A binder at this site must satisfy the backbone hydrogen bonds of an exposed strand edge while accommodating the aromatic, aliphatic and charged side chains around it. The target is the purine catabolism PurC-like domain-containing protein of Weizmannia acidilactici, possibly a single domain of it, and the binder is a 90-residue miniprotein. All structures here are computed models, and the outcomes drawn from them are predictions, not measurements.

Target sequence: MVTLEKLVELPAFSRIALVAGKAGISRAVAGVNVTESVDWAQFFKPNELLVTIGISMANDPEKLTEMVKFAFQRHAAGIVINTGPYIPEIPLKVFQFADVHHFPVFQMPWELRVADLIKITVQFLMMEQHRQTLAQQTLVELLFNPGLDKEHIQN

Starting binder: SDFGDIIDELINIAKNLFFGDEDPDDVWDNILGLSVYVEDDKLKITIVFEDDDGKIYAVEVEVDIDGDVDEDDVTVYVEEDGKFKPIKVN

The predicted pose of the binder on its target:
């Protein structure tokens, strides 16, 4: 299981600030979802890190607040808000909701590219899941085949 | 068919974004939404896009860690009145 706490240790997150909901950093993360609309709820999965530039919510802090609440209700791992022309600042109501519900909210500066964040995150999740699968296979082999040479198994 | 060509293009976009050398900025045209979920050494990818007529579709695909896709691992939806309904693809 990969947590947000582990994910944010990546160099790609060094300029992405955790601005609210810090008590929730132990949440599991298994995916990433870039969406500008809550209307596509059928494609949201639990444990996704949501990412938005806010184009559909431009200068409408109530819509952004509603999206954050929706993400929490769908058991998202957290939300990254790419602040810039569409969302110049994160509303106070978002910070208040996130802190009360321990829901991680991140601020990403506009010059960082959302596509790069998604690619690096997915690559990291794939690599960590593969390592966990390999470790589980090694444990099963040790429990049921106690003569195995551990030196042939790499992580 | 025209549907088959569109789906192949979307699968190629997803593969190139995560397994290829393409610049991510070159693959975002007409994409309205993207979900990537990692489970059982597979990527479960959903792409929401709009065609030239303004009709909204979603494609769900599973891609192995090596980038392989089976036709049985692809589901296509059309958006009608805020809901996505599966459709058959040739």
């Amino acid at each position: 299981m990969v947590t947000l706490e582990k994910l944010v240790e990546l160099p790609a997150f060094s300029r992405i600030a955790l601005v609210a909901g810090k008590a929730g950093i132990s949440r599991a993360v298994a995916g990433v979802n870039v969406t500008e609309s809550v209307d596509w709820a059928q494609f949201f999965k639990p444990n996704e890190l949501l990412v938005t530039i806010g184009i559909s919510m431009a200068n409408d802090p109530e819509k952004l607040t509603e999206m954050v609440k929706f993400a929490f209700q769908r058991h998202a791992a957290g939300i990254v808000i790419n602040t810039g022309p569409y969302i110049p600042e994160i509303p106070l109501k978002v910070f208040q909701f996130a802190d009360v519900h321990h829901f991680p909210v991140f601020q990403m500066p506009w010059e960082l590219r959302v596509a790069d964040l998604i690619k690096i995150t997915v690559q990291f999740l794939m690599m960590e899941q593969h390592r966990q699968t390999l470790a589980q296979q090694t444990l099963v082999e040790l429990l049921f085949n106690p003569g195995l040479d551990k030196e042939h198994i790499q992580n | 068919s025209d549907f088959g060509d569109i789906i192949d293009e979307l699968i190629n976009i997803a593969k190139n974004l995560f397994f290829g050398d393409e610049d991510p900025d070159d693959v975002w045209d007409n994409i309205l939404g993207l979900s990537v979920y990692v489970e059982d050494d597979k990527l479960k990818i959903t792409i929401v896009f709009e065609d030239d007529d303004g009709k909204i579709y979603a494609v769900e695909v599973e891609v192995d860690i090596d980038g392989d896709v089976d036709e049985d691992d692809v589901t296509v939806y059309v958006e009608e009145d805020g809901k996505f309904k599966p459709i058959k693809v040739n």

The binder's first strand pairs with target Ala30, Val32 and Val34, while its sheet meets target Trp40 and Phe43 at one end and the target helix bearing Val122, Met126 and Gln129 at the other. Each mutant swaps binder residues in the working design, the best so far, and is compared with it.

## Mutant 1

L34F/A58P is predicted to bind worse. Binder position 34 keeps its backbone bond to target Val34, but position 58 moves from target Phe43 to Trp40 as the pose shifts. Proline lacks an amide hydrogen and may distort the third strand, though either swap could be responsible.

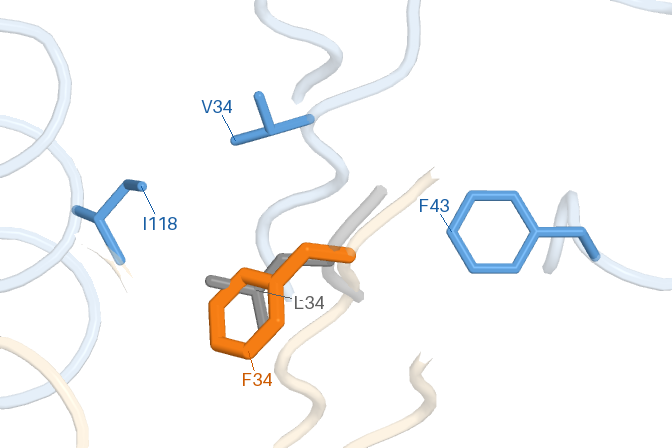
L34F is shown with target Val34, Phe43 and Ile118, the old side chain gray, the new one orange and the target blue. These views use one predicted model apiece and draw its polar contacts as dashes; the description keeps to bonds found in a majority of the models.

## Mutant 2

E39D/L43I/A58N/F84Y is strongly disfavored by the calculation. Binder positions 58 and 84 both leave target Phe43, position 43 loses target Val122, and backbone bonds to target Gln129 disappear in a shifted pose. The more polar asparagine and tyrosine may suit the aromatic patch poorly.

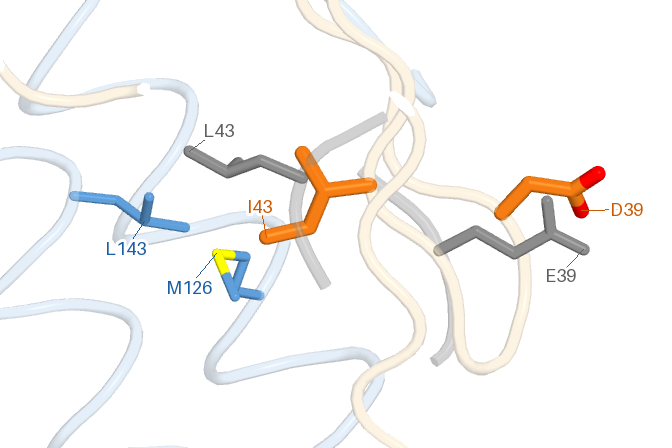
L43I and E39D appear with target Met126 and Leu143, the old binder overlaid on the new pose.

## Mutant 3

P24L/D41G/V48I/A58L leaves predicted binding about the same. Binder Ile48 covers target Trp40 and Phe43 as valine did, while the larger binder Leu58 only grazes that phenylalanine. Binder Gly41 retains the bond to target Gln129, which needs only backbone.

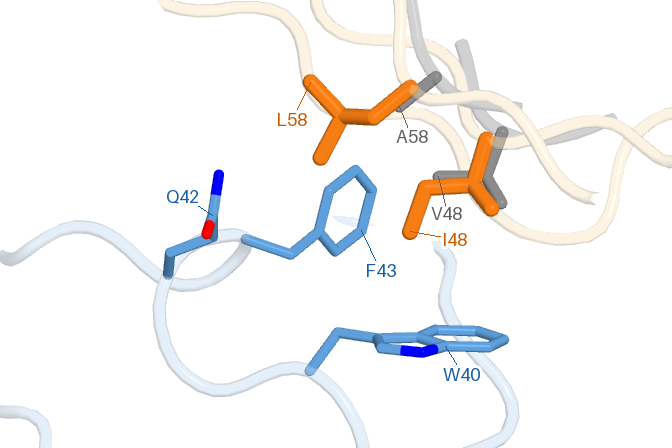
V48I and A58L are drawn with target Trp40, Gln42 and Phe43.

## Mutant 4

With E22Y/Y37R, the modelled interaction hardly changes. On the pairing strand, binder Arg37 gives up tyrosine's contact with target Ala30 and forms a salt bridge with target Glu48. The pose shifts and loop bonds to target Gln129 break, perhaps cancelling any gain.

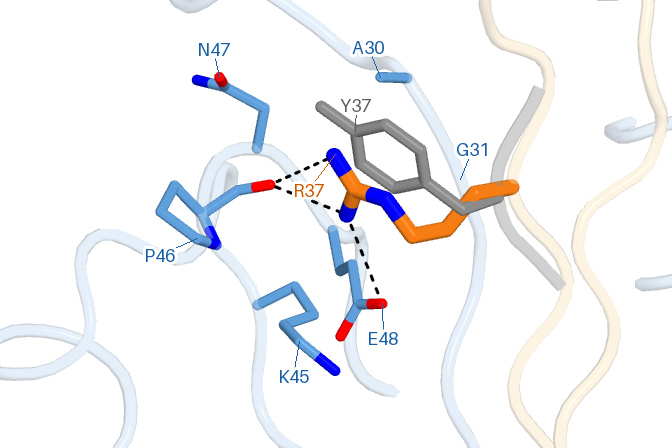
Y37R is shown with target Ala30, Lys45, Pro46 and Glu48.

## Mutant 5

L17W/D25L/V38H/E60Y is predicted to destabilize the complex. Binder Trp17 and Leu25 newly reach target Ile118 and Ala115, respectively, but position 38 loses target Leu125 and position 60 leaves target Phe43. A polar imidazole may fit against the target helix less well than valine.

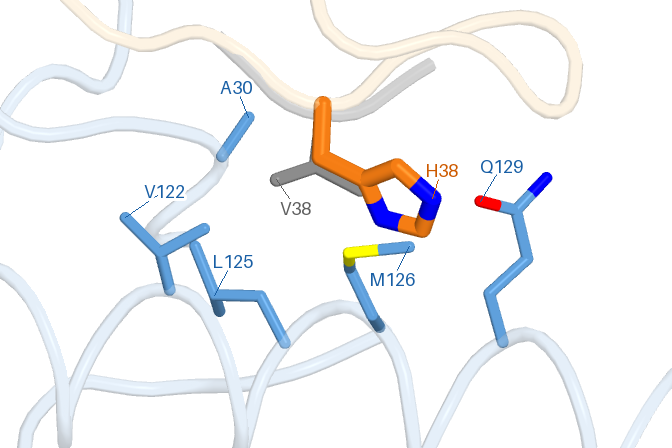
V38H appears with target Ala30, Leu125, Met126 and Gln129.

## Mutant 6

The calculation is largely indifferent to D25M/F84L. Binder Met25, on the second helix, finds target Ile53 and Val114, while binder Leu84 keeps target Trp40 but releases Phe43. Gains and losses may balance, and the starting binder remains the working design.

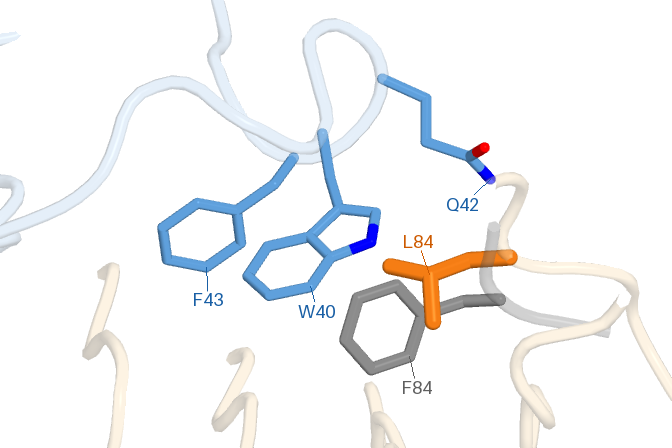
F84L is drawn with target Trp40, Gln42 and Phe43.

## Mutant 7

G4P/G33M is predicted to bind better and becomes the working design. Glycine at binder position 33 only brushed the target, whereas methionine reaches from the pairing strand to target Asn33, Thr35, Trp40, Phe43 and Phe44. Its flexible, nonpolar chain plausibly fills space beside the rings. Binder Pro4 makes no lasting contact here, although its contribution cannot be separated.

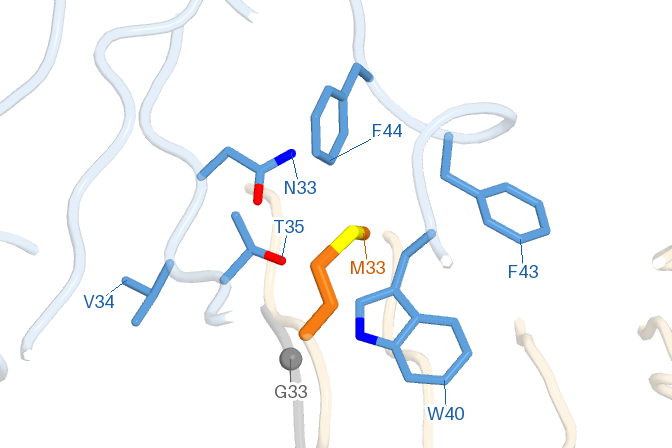
G33M is shown with target Asn33, Thr35, Trp40, Phe43 and Phe44.

## Mutant 8

The modelled interaction gets weaker with M33T/F84W. Binder Thr33 hydrogen-bonds to target Asn33 and Val34 but loses Phe43 and Phe44 on the target loop. Binder Trp84 keeps the aromatic partners that phenylalanine had, suggesting that the new polar bonds cannot replace methionine's reach.

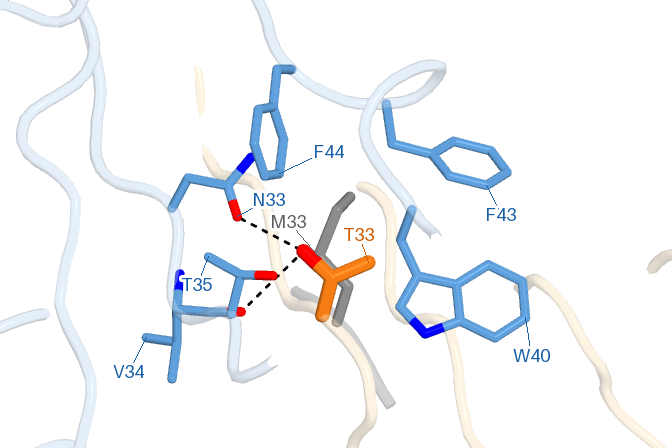
M33T appears with target Asn33, Val34, Trp40, Phe43 and Phe44.

## Mutant 9

D23E/D41Y is neither favored nor disfavored by the calculation. In a binder loop, Tyr41 turns glancing contacts into packing and hydrogen bonds with target Gln129 and Thr133. Binder position 23 meanwhile loses its salt bridge to target Arg113, a possible offset.

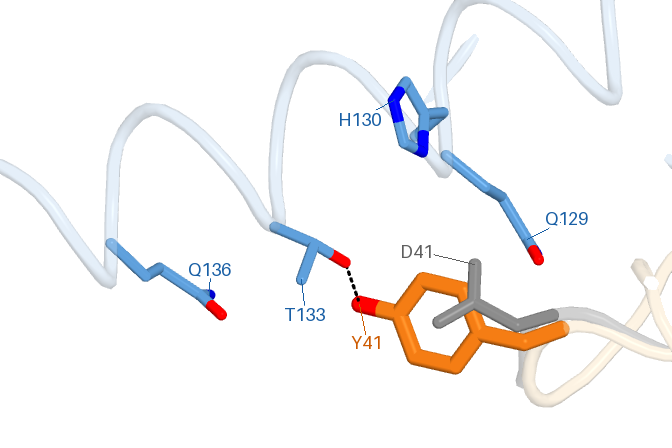
D41Y is drawn with target Gln129, His130, Thr133 and Gln136.

## Mutant 10

F18A/V36A is predicted to bind about as well as the working design. Both shortened side chains lose target Val122, yet binder Ala36 still pairs with the backbone of target Val32. That side-chain packing appears dispensable here.

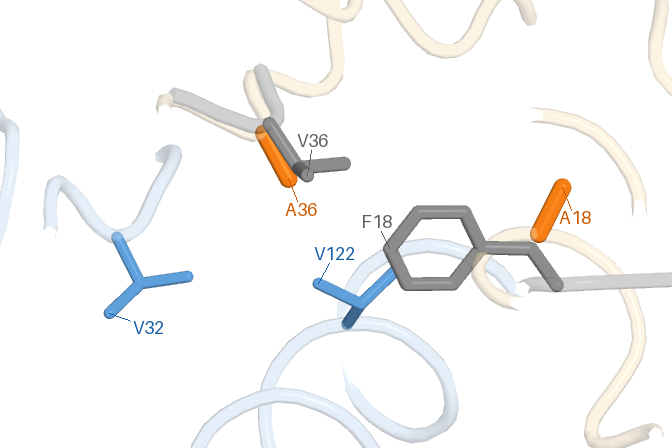
V36A and F18A are shown with target Val32 and Val122.

## Mutant 11

D2N/E22K/Y37L/D66L is favored by the calculation and carried forward. Binder Leu37 stays against target Ala30 and Lys45 but drops tyrosine's hydrogen bond to target Pro46. Leucine may suit the alanine methyl and lysine's hydrocarbon stem. The other swaps remove negative charges without making stable contacts, and binder Phe3 gains target Val122, so the cause is uncertain.

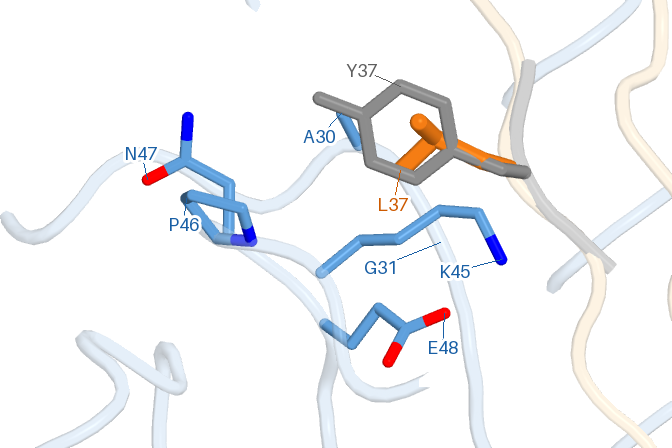
Y37L appears with target Ala30, Lys45, Pro46 and Glu48.

## Mutant 12

F3L/L37V/D41G/L43V has little effect on predicted stability. Binder Val37 retains target Ala30 and Lys45, and binder Val43 retains target Met126, so smaller aliphatic groups seem adequate. Binder position 3 moves along the target helix to Met126, and position 41 lets go of target Thr133.

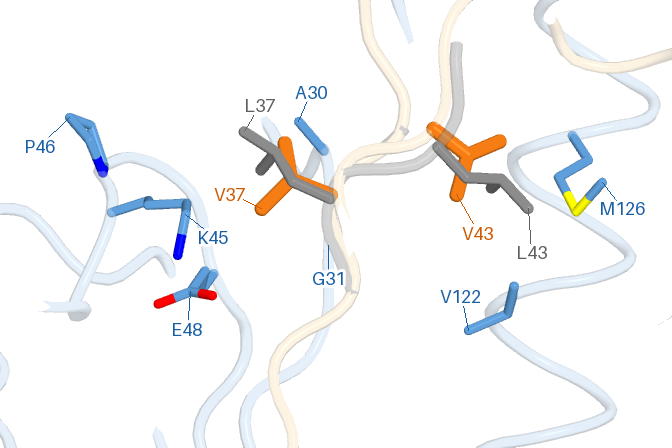
L37V and L43V are drawn with target Ala30, Lys45, Glu48 and Met126.

## Mutant 13

E9R/A58V is predicted to stabilize the complex, and both swaps join the working design. Binder Val58 rests on target Phe43 as alanine did, and position 9 stays off the interface. The contacts do not readily explain the gain. Valine's preference for strands, a closer fit or the altered charge could contribute.

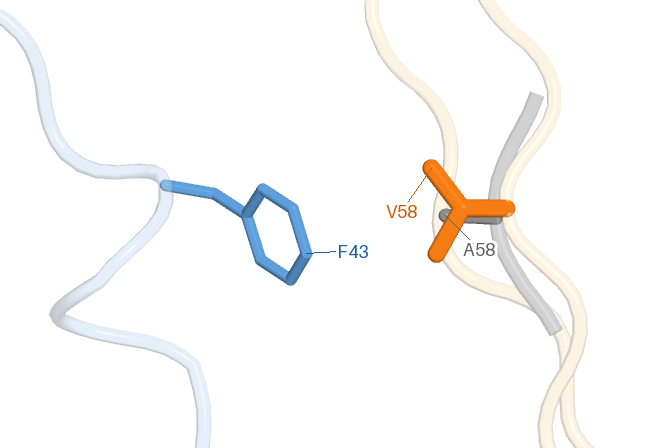
A58V is shown with target Phe43.

## Mutant 14

For P4V/V38H/E39V/I65V, the modelled interaction gets weaker. Binder His38 keeps valine's partners this time, but shortening loop position 65 loses target Gln129 and nearly all contact with target Met126. Binder Asp41 also leaves target Thr133. Looser coverage of the target helix is a plausible cause.

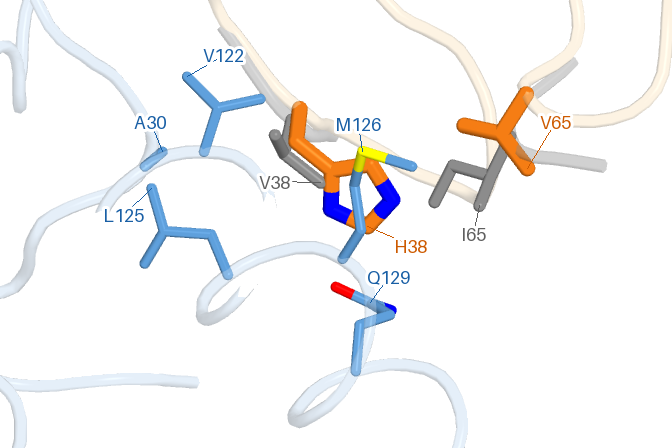
V38H and I65V appear with target Leu125, Met126 and Gln129.

## Mutant 15

I6P/L37Y is disfavored by the calculation. Binder Tyr37 restores the hydrogen bond to the backbone of target Pro46. In a shifted pose, binder Pro6 meets target Val122, while binder Phe3 loses that residue and target Ile118. Proline may disturb the first helix, which obscures tyrosine's role.

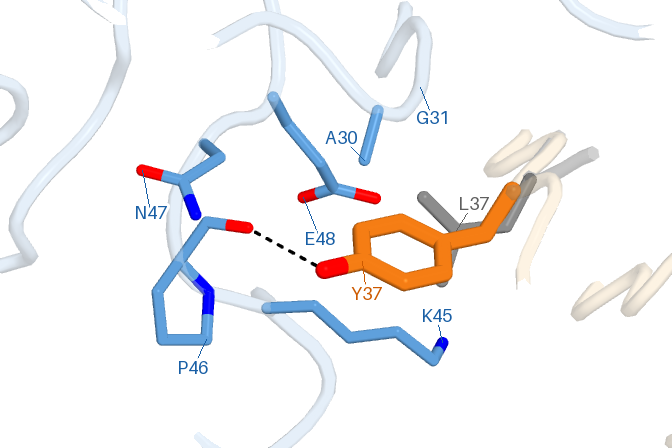
L37Y is drawn with target Ala30, Lys45, Pro46 and Glu48.

## Mutant 16

F3V/P4Y/L32R/S35L leaves the modelled interaction roughly level. Binder Tyr4 covers target Ile118 and Lys119 as position 3 withdraws from them. Binder Arg32 adds a backbone bond to target Thr35, while binder Leu35 exchanges serine's hydrogen bonds for packing against target Asn33 and Glu48. These trades may even out.

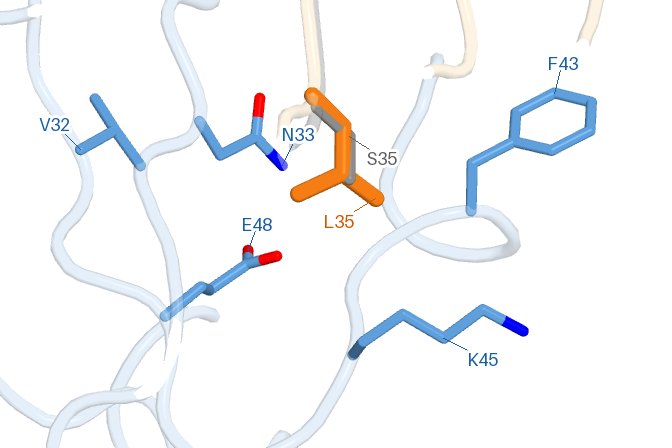
S35L is shown with target Asn33, Lys45 and Glu48.

## Mutant 17

F3L/L37Y is predicted to bind worse. Binder position 3 moves from target Ile118, Lys119 and Val122 to Gln123 and Met126. Binder Tyr37 again bonds to target Pro46, and binder Ser35 loses its bond to target Lys45, as it also does in mutant 15. Because F3L is tolerated among the swaps of mutant 12, tyrosine is the likelier liability, though it is never tested alone.

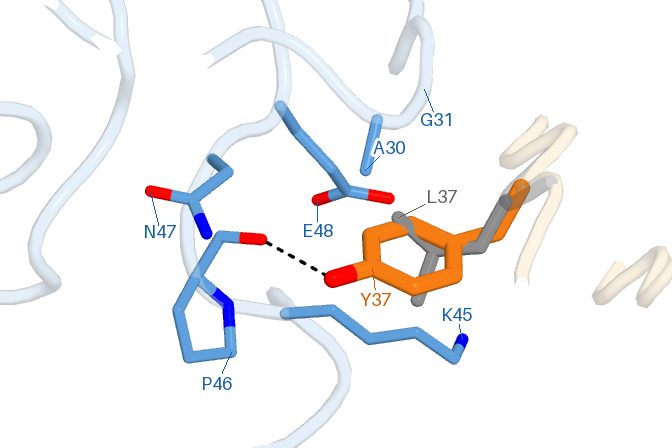
L37Y appears with target Ala30, Lys45, Pro46 and Glu48.

## What the target wants

The best design carries D2N/G4P/E9R/E22K/G33M/Y37L/A58V/D66L. It is predicted to bind far better than the start, and its interface is modelled with confidence.

Final binder: SNFPDIIDRLINIAKNLFFGDKDPDDVWDNILMLSVLVEDDKLKITIVFEDDDGKIYVVEVEVDILGDVDEDDVTVYVEEDGKFKPIKVN

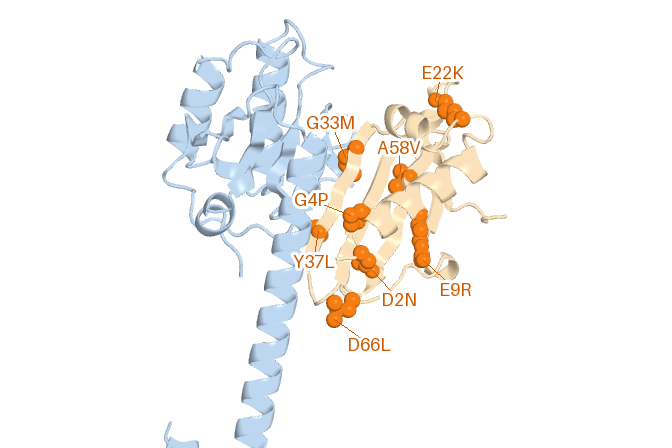
The whole complex shows the target in pale blue and the binder in pale orange, with side chains that differ from the start as orange spheres.

The predictions favor a binder strand whose positions 34, 36 and 38 pair with the target backbone, supported by nonpolar side chains. At the target's Trp40, Phe43 and Phe44 patch, they favor a long, flexible methionine at binder position 33, compact aliphatic residues at 48 and 58, and phenylalanine or leucine at 84. Binder position 37 does best with leucine or valine, while binder Val38, Leu43 and Ile65 cover the target helix around Met126.

The calculations argue against threonine at binder position 33, tyrosine at 37, histidine at 38, proline at 6 or 58, and the combination of asparagine at 58 with tyrosine at 84. Each preference is inferred from grouped swaps. Across them, an added hydrogen bond or salt bridge does not reliably improve predicted binding, and well-fitted nonpolar packing beside the paired strand looks more promising.